The target is an endonuclease domain-containing protein from Gordonia: MRRRSFPSEDLTEVRGIPTTALPLTILAAAGELDDGLAIMDRALQTRKVSLHELRAALDRNSGAIGMLHARRLLAAAEDLSESELERKFVRFLRRHRITGWQQQVYVGHRRIDFVWPAERIAVSLHGWAFHHVHDRWEGDQETTNMLVGLGWLPLIFTWKRLEFEPDGVRSELCAAIELRQ

The starting binder is a nanobody: QVQLVESGGGVVQPGRSLRLSCAASGSISRIIVMGWYRQAPGKQRELVASIYIRSGGTNYADSVKGRFTISRDNSKNTMYLQMNSLKPEDTAVYYCYAKDGLSPDDPDGDFEVYWGQGTQVTVSS

The two are predicted to dock like this:
Amino acid sequence: MRRRSFPSEDLTEVRGIPTTALPLTILAAAGELDDGLAIMDRALQTRKVSLHELRAALDRNSGAIGMLHARRLLAAAEDLSESELERKFVRFLRRHRITGWQQQVYVGHRRIDFVWPAERIAVSLHGWAFHHVHDRWEGDQETTNMLVGLGWLPLIFTWKRLEFEPDGVRSELCAAIELRQ
Amino acid sequence: QVQLVESGGGVVQPGRSLRLSCAASGSISRIIVMGWYRQAPGKQRELVASIYIRSGGTNYADSVKGRFTISRDNSKNTMYLQMNSLKPEDTAVYYCYAKDGLSPDDPDGDFEVYWGQGTQVTVSS
């Protein structure tokens, strides 16, 4: 019979009393509460924890009951696989019968994740809104300015929105397509 | 605004069993984990066992694995610690604890921890 102990890295002391460290606590809250994504997102935004710390805590506790949901949320937050996000968006487009798109097309000097050439719509996908936000924001701004200058409508969707707000993403995309027809 | 009340402590002989209970009341909707700490005379308070409220995931100190079982009644706000094969080294005051979830609307907020008053467990011949 196997019973879990906390790894030493997932324990800390508060006034001499051992307690679970903040990374594991955030993973647990993410798995235990309906607003778990918002809790994890806020903790990362405010730099209470890093993605590295959350990943390390998850790996140390991968067999624990309740960590599956936290694993899914963290995988999306890590922005580790653009191809997985692209496959997710293709499934989304097909599910909603949205056609007219092409993948990985150059517009100007930038390669765009998805384009609607007839409508001149360019969609960029982001894995997590805050991961490397400053550097990504500057690059996104340059790409957006270029696209607008060439007469394209730039749209940005995140994994978070695709997973948790798919109807909103659909409405925005379909409205853009309709407007430019 | 969470109150925790322990019960079930006592004096028992080595090898015997006890069951501790912890009843939670108040504003408990965002509690993510409950559990037990213990403190022997002259020692620091140590984590014994914990249970996550929704998932039911459990964690145990190495010193009690295989002997202690934490559980919760889903229809009640009550947590239990079944302590089997008790040893003299298990003698301590046992404290119930609960940890609150972080509010996403409070960027400076902390996870709150609540404690019971403690119940004495004594294992001696």

Numbering is sequential along each chain and follows no antibody scheme. At the centre of the site, the binder's CDR1 and CDR2 loops meet the end of a target helix and the loop after it, from A28 to D35. The framework lies against target R3 to F6, I17 and P18, while CDR3 reaches a helical surface that includes target I26, I39 and R42.

All structures and binding outcomes here are predicted, not measured. Each round edits the incumbent, the best design so far.

What does Y52W, a larger aromatic ring in CDR2, do in round 1?

Result: The variant is expected to be a stronger binder and becomes the incumbent. Tyrosine rests against target A28 and E32, whereas tryptophan spans target A28 and F6. The broader ring probably covers this nonpolar patch better.

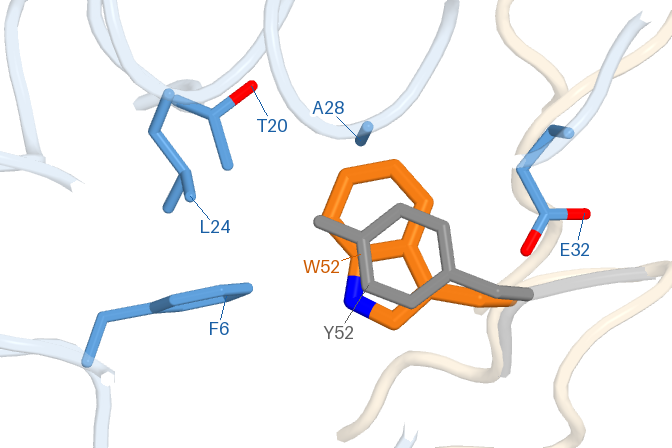
Y52W is shown beside target F6, A28 and E32, with the old side chain gray, the new one orange and target residues blue. These views use one predicted model apiece and draw its polar contacts as dashes; the text follows the consensus of the predictions, so the two can differ.

How do S29M, W52R, T58E and D108Q fare together in round 2?

Result: This is expected to be a much weaker binder, so the incumbent stays. No reliable pose emerges to show new contacts. The edits remove the ring lying on target F6 and A28 and the charge paired with target R42, and either loss could contribute.

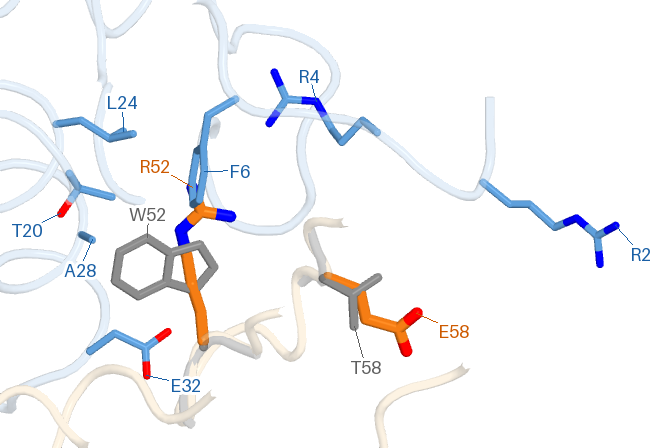
W52R and T58E are laid onto the earlier pose near target R2, R4, F6 and A28.

Round 3 swaps valines for polar residues, with V33Q in CDR1 and V113D in CDR3. What follows?

Result: A much stronger binder is expected, and both edits carry forward. Neither valine has a lasting target contact. Now Q33 grazes target F6 and T20, and D113 brushes target T19. Such light contacts do not explain so large a gain, and neither edit can take the credit alone.

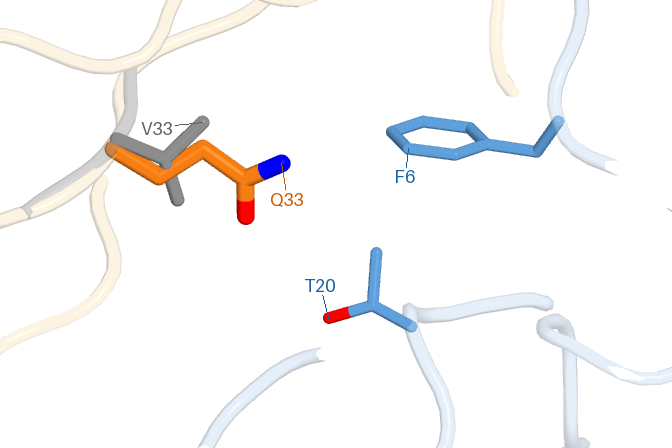
V33Q is shown with target F6 and T20.

What happens in round 4 when G101V adds a branched side chain to CDR3?

Result: Binding is expected to be about the same, and G101 stays. Glycine only skims target L33, while valine settles against target L33 and I39. Elsewhere, binder D110 gains a salt bridge to target K48 as binder D108 loses its bridge to target R42, so gains and losses may cancel.

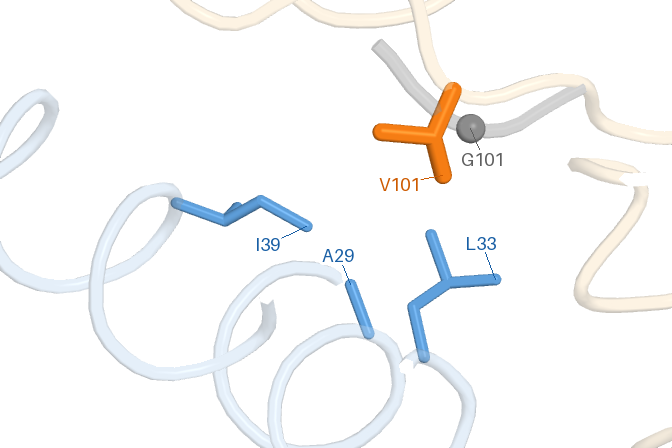
G101V is shown with target A29, L33 and I39.

Where do I53F, R54Y, N59V and P107W take the design in round 5?

Result: It is expected to be a much weaker binder, and the edits are dropped. W107 lies against target R42, A43 and K48, where proline made little contact. However, Y54 gives up the salt bridge to target D34, and CDR3 loses its bridge to target R42 and a backbone hydrogen bond to target K48. The bulky ring may disturb its neighbours, though no edit is isolated.

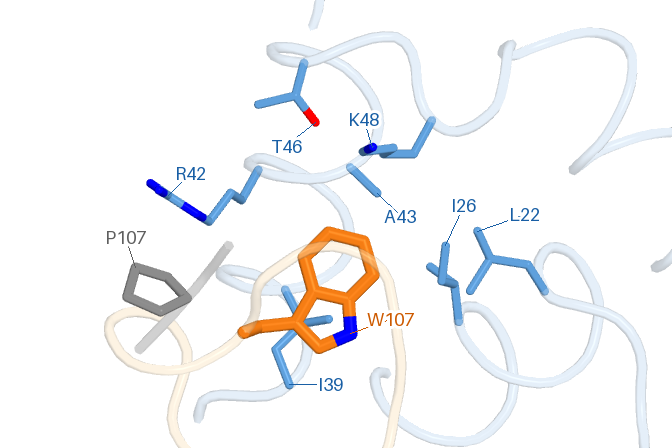
P107W is shown with target R42, A43, T46 and K48.

In round 6, W52K trades a ring for a flexible, positive side chain. How does it fare?

Result: The lysine variant is expected to be a much weaker binder, so W52 remains. The incumbent's tryptophan touches target F6, T20, A28 and E32, while the variant cannot be placed with confidence. Despite the nearby acid, this patch seems to need a broad nonpolar face.

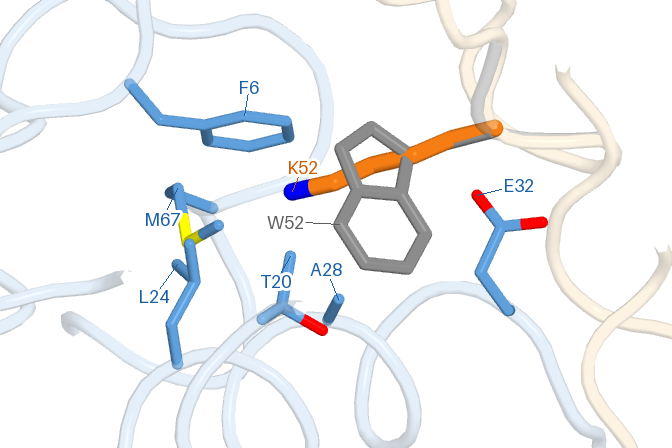
W52K is laid onto the earlier pose near target F6, T20, A28 and E32.

What comes of R54Y, Y97H, P104G and G109P in round 7?

Result: The combination is expected to be a much weaker binder and is set aside. Y54 again lacks the bridge to target D34, and H97 loses tyrosine's hydrogen bond to target T19. P109 meets target R42 and A43 but forfeits the backbone bond to target K48. New contacts, including a G104 backbone bond to target D35, apparently fail to compensate.

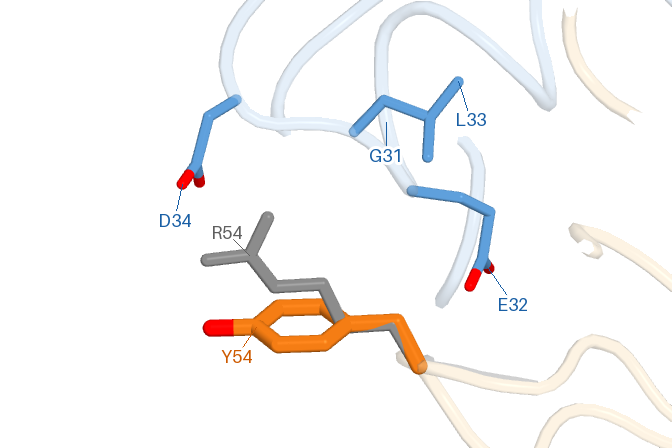
R54Y is shown with target E32, L33 and D34.

Round 8 brings aromatic rings into CDR2 through S55F and N59W. What is the effect?

Result: A much weaker binder is expected, and the incumbent holds. F55 reaches target L27, A28, G66 and M67, and W59 extends from target F6 to S5 and L11. Yet serine's side-chain hydrogen bond to target E32 disappears, as do distant contacts with target I17, T19 and R42. Fitting the rings may shift the whole binder.

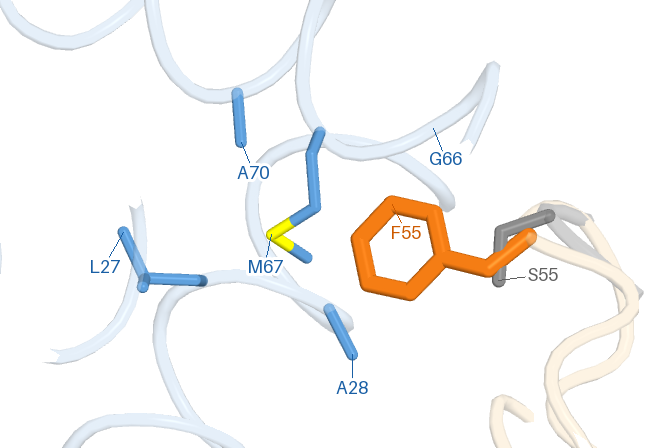
S55F is shown near target L27, A28, G66 and M67, with the old binder laid onto the new pose.

What if round 9 restores valine with Q33V and changes the ring with W52F?

Result: This variant is expected to be a much weaker binder, and neither edit is kept. V33 loses glutamine's light contact with target F6 and T20. F52 retains target F6 and A28 but no longer reaches target T20 or E32. The larger Q33 and W52 plausibly fill this region better, though their shares cannot be separated.

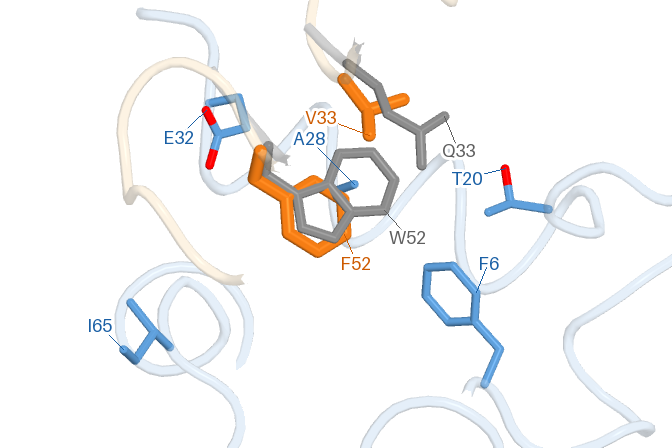
W52F and Q33V are shown with target F6, T20, A28 and E32.

How does the design respond to S55M, G57M, N59K and D108W in round 10?

Result: It is expected to be a much weaker binder, leaving the incumbent in place. The methionines find target A28, A64, G66 and M67, but serine's side-chain bond to target E32 is gone. W108 trades the bridge to target R42 for contact with target T46. K59 touches target F6 while binder W52 loses it, suggesting a rearranged CDR2.

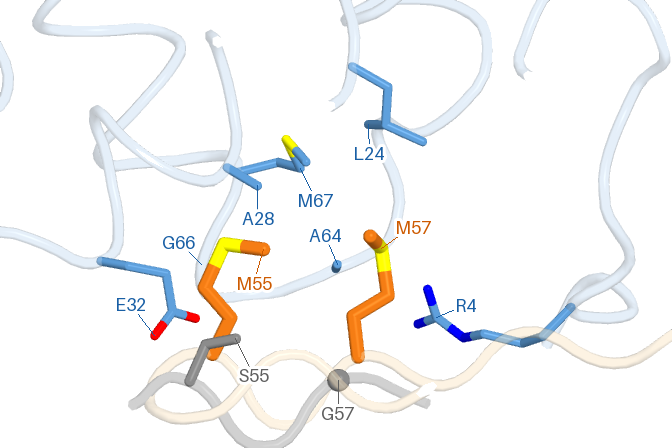
S55M and G57M are shown with target A28, E32, A64 and M67.

Round 11 removes a positive charge with R54N. How much does that matter?

Result: The variant is expected to bind about as well, and R54 stays. Asparagine loses the bridge to target D34, but keeps the backbone bond to target E32 and adds a hydrogen bond to that residue's backbone. The bridge therefore looks replaceable, and its loss alone is unlikely to explain rounds 5 and 7.

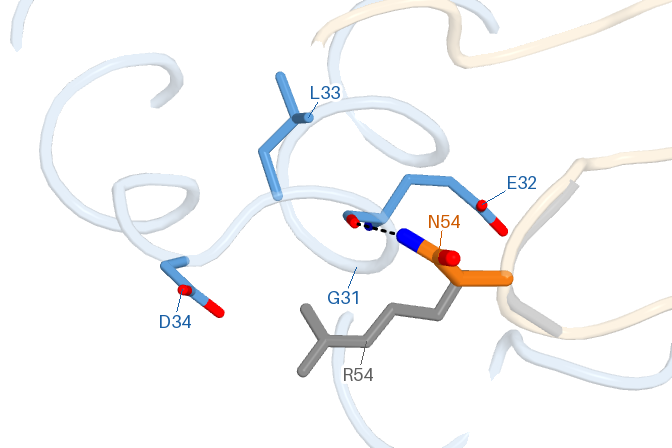
R54N is shown with target E32 and D34.

And what of R54K in round 12, which keeps the charge?

Result: Expected binding hardly changes, so the incumbent stands. Like arginine, lysine lies against target E32 and bonds to it through the backbone, but it forms no bridge to target D34. The shared backbone bond may matter more than the charged tip.

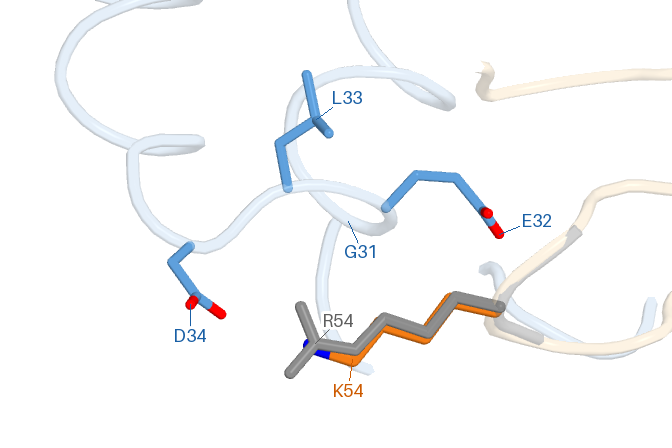
R54K is shown with target E32 and D34.

What does P104Q, a polar edit in CDR3, bring in round 13?

Result: An equally capable binder, more or less, is expected, and the edit is not kept. Proline only brushes target D35, whereas glutamine hydrogen-bonds to it. That bond may do little more than replace bonds to water.

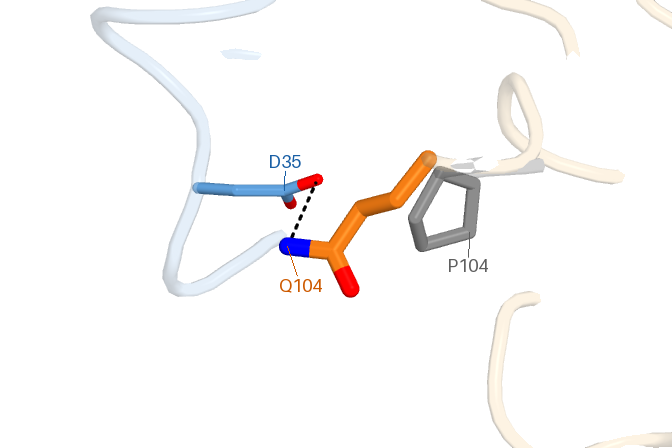
P104Q is shown with target D35.

In round 14, I32N puts an amide of similar size in place of a CDR1 isoleucine. What happens?

Result: The variant is expected to be a much weaker binder, so I32 remains. Isoleucine nestles against target A29, E32 and L33, and with asparagine no dependable pose is found. A polar group probably suits this largely nonpolar contact poorly.

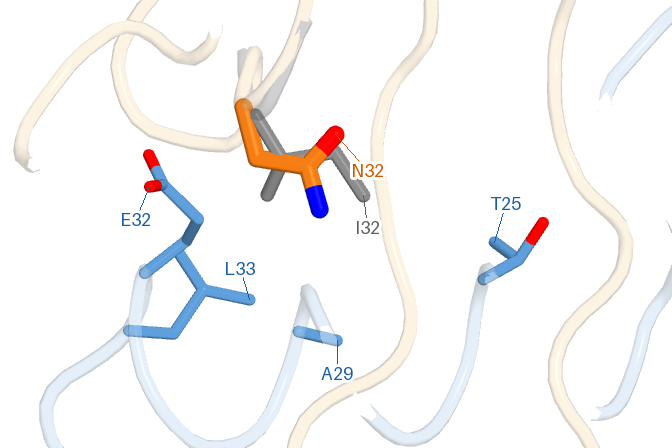
I32N is laid onto the earlier pose near target A29, E32 and L33.

How do R30D, S55R, N59G and G101A play out in round 15?

Result: A much weaker binder is expected, and all are discarded. The pose is too uncertain to read. In the incumbent, R30 pairs with target D35, S55 bonds to target E32 and N59 rests on target F6. Charge repulsion at position 30, crowding at 55 and lost packing at 59 are all possible causes.

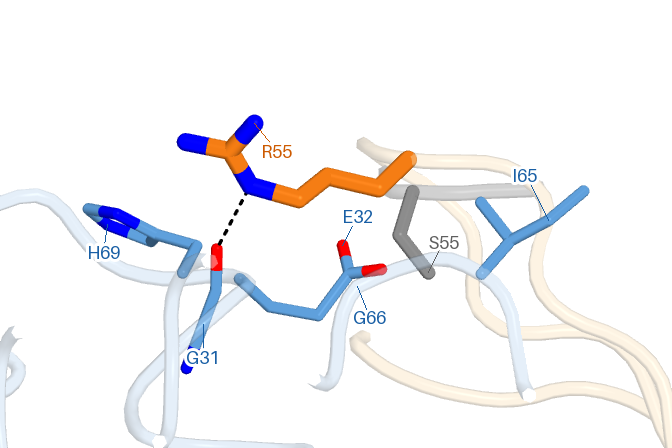
S55R is shown with target E32, I65 and G66.

Round 16 changes CDR3 with D100R, P104L, P107Y and G109V. What is the outcome?

Result: The variant is expected to be a stronger binder and becomes the incumbent. L104 lies against target A38, I39 and R42, whereas proline only grazed target D35. V109 keeps glycine's backbone bond to target K48 and adds contact with target I26, I39, R42 and A43. The Y107 backbone bonds to target R42, and position 100 still has no stable target contact. Nonpolar packing on the helices is a plausible reason for the gain, though no edit is tested alone.

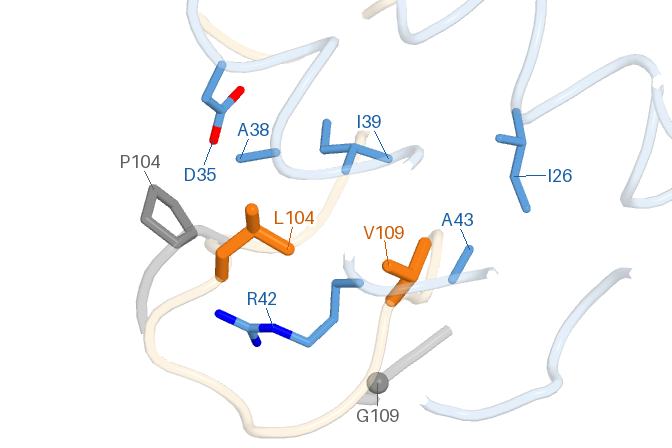
G109V and P104L are shown near target I26, A38, I39, R42 and A43, with the old binder laid onto the new pose.

The best design overall carries V33Q, Y52W, D100R, P104L, P107Y, G109V and V113D. It has a confidently modelled interface and is expected to be a much stronger binder than the start.

Its sequence is: QVQLVESGGGVVQPGRSLRLSCAASGSISRIIQMGWYRQAPGKQRELVASIWIRSGGTNYADSVKGRFTISRDNSKNTMYLQMNSLKPEDTAVYYCYAKRGLSLDDYDVDFEDYWGQGTQVTVSS

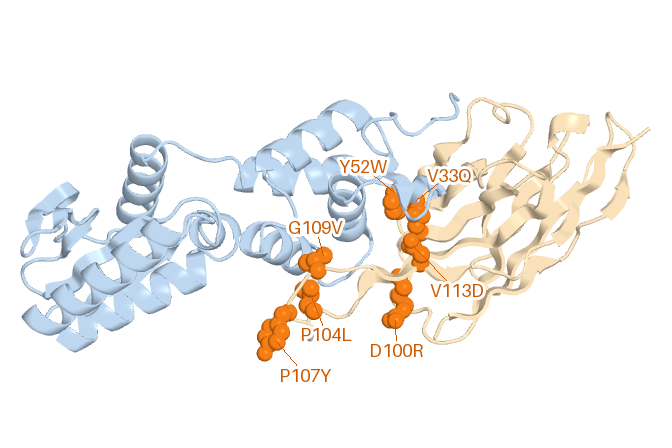
The final complex shows the target in pale blue, the binder in pale orange and side chains that differ from the start as orange spheres.

Against this target, the predictions favor nonpolar packing at the centre, with binder I32 on target A29 and L33 and binder W52 across target F6, T20 and A28. Single edits support both choices. They also favor, though only within groups of edits, polar Q33 and D113, and aliphatic L104 and V109 around target I39.

The favored design retains binder F111 on the target helix from L22 to A29, along with framework contacts to target R3 to F6, I17 and P18. It also keeps positive R30 opposite target D35, and small, polar S55 bonding to target E32 alongside the CDR2 backbone. Binder position 54 accepts arginine, lysine or asparagine.

The predictions disfavor asparagine at binder position 32, lysine at 52, and every tested combination that makes 55 bulky. They do not reliably reward extra contact, so the safer additions are those that leave the existing packing and hydrogen bonds largely intact.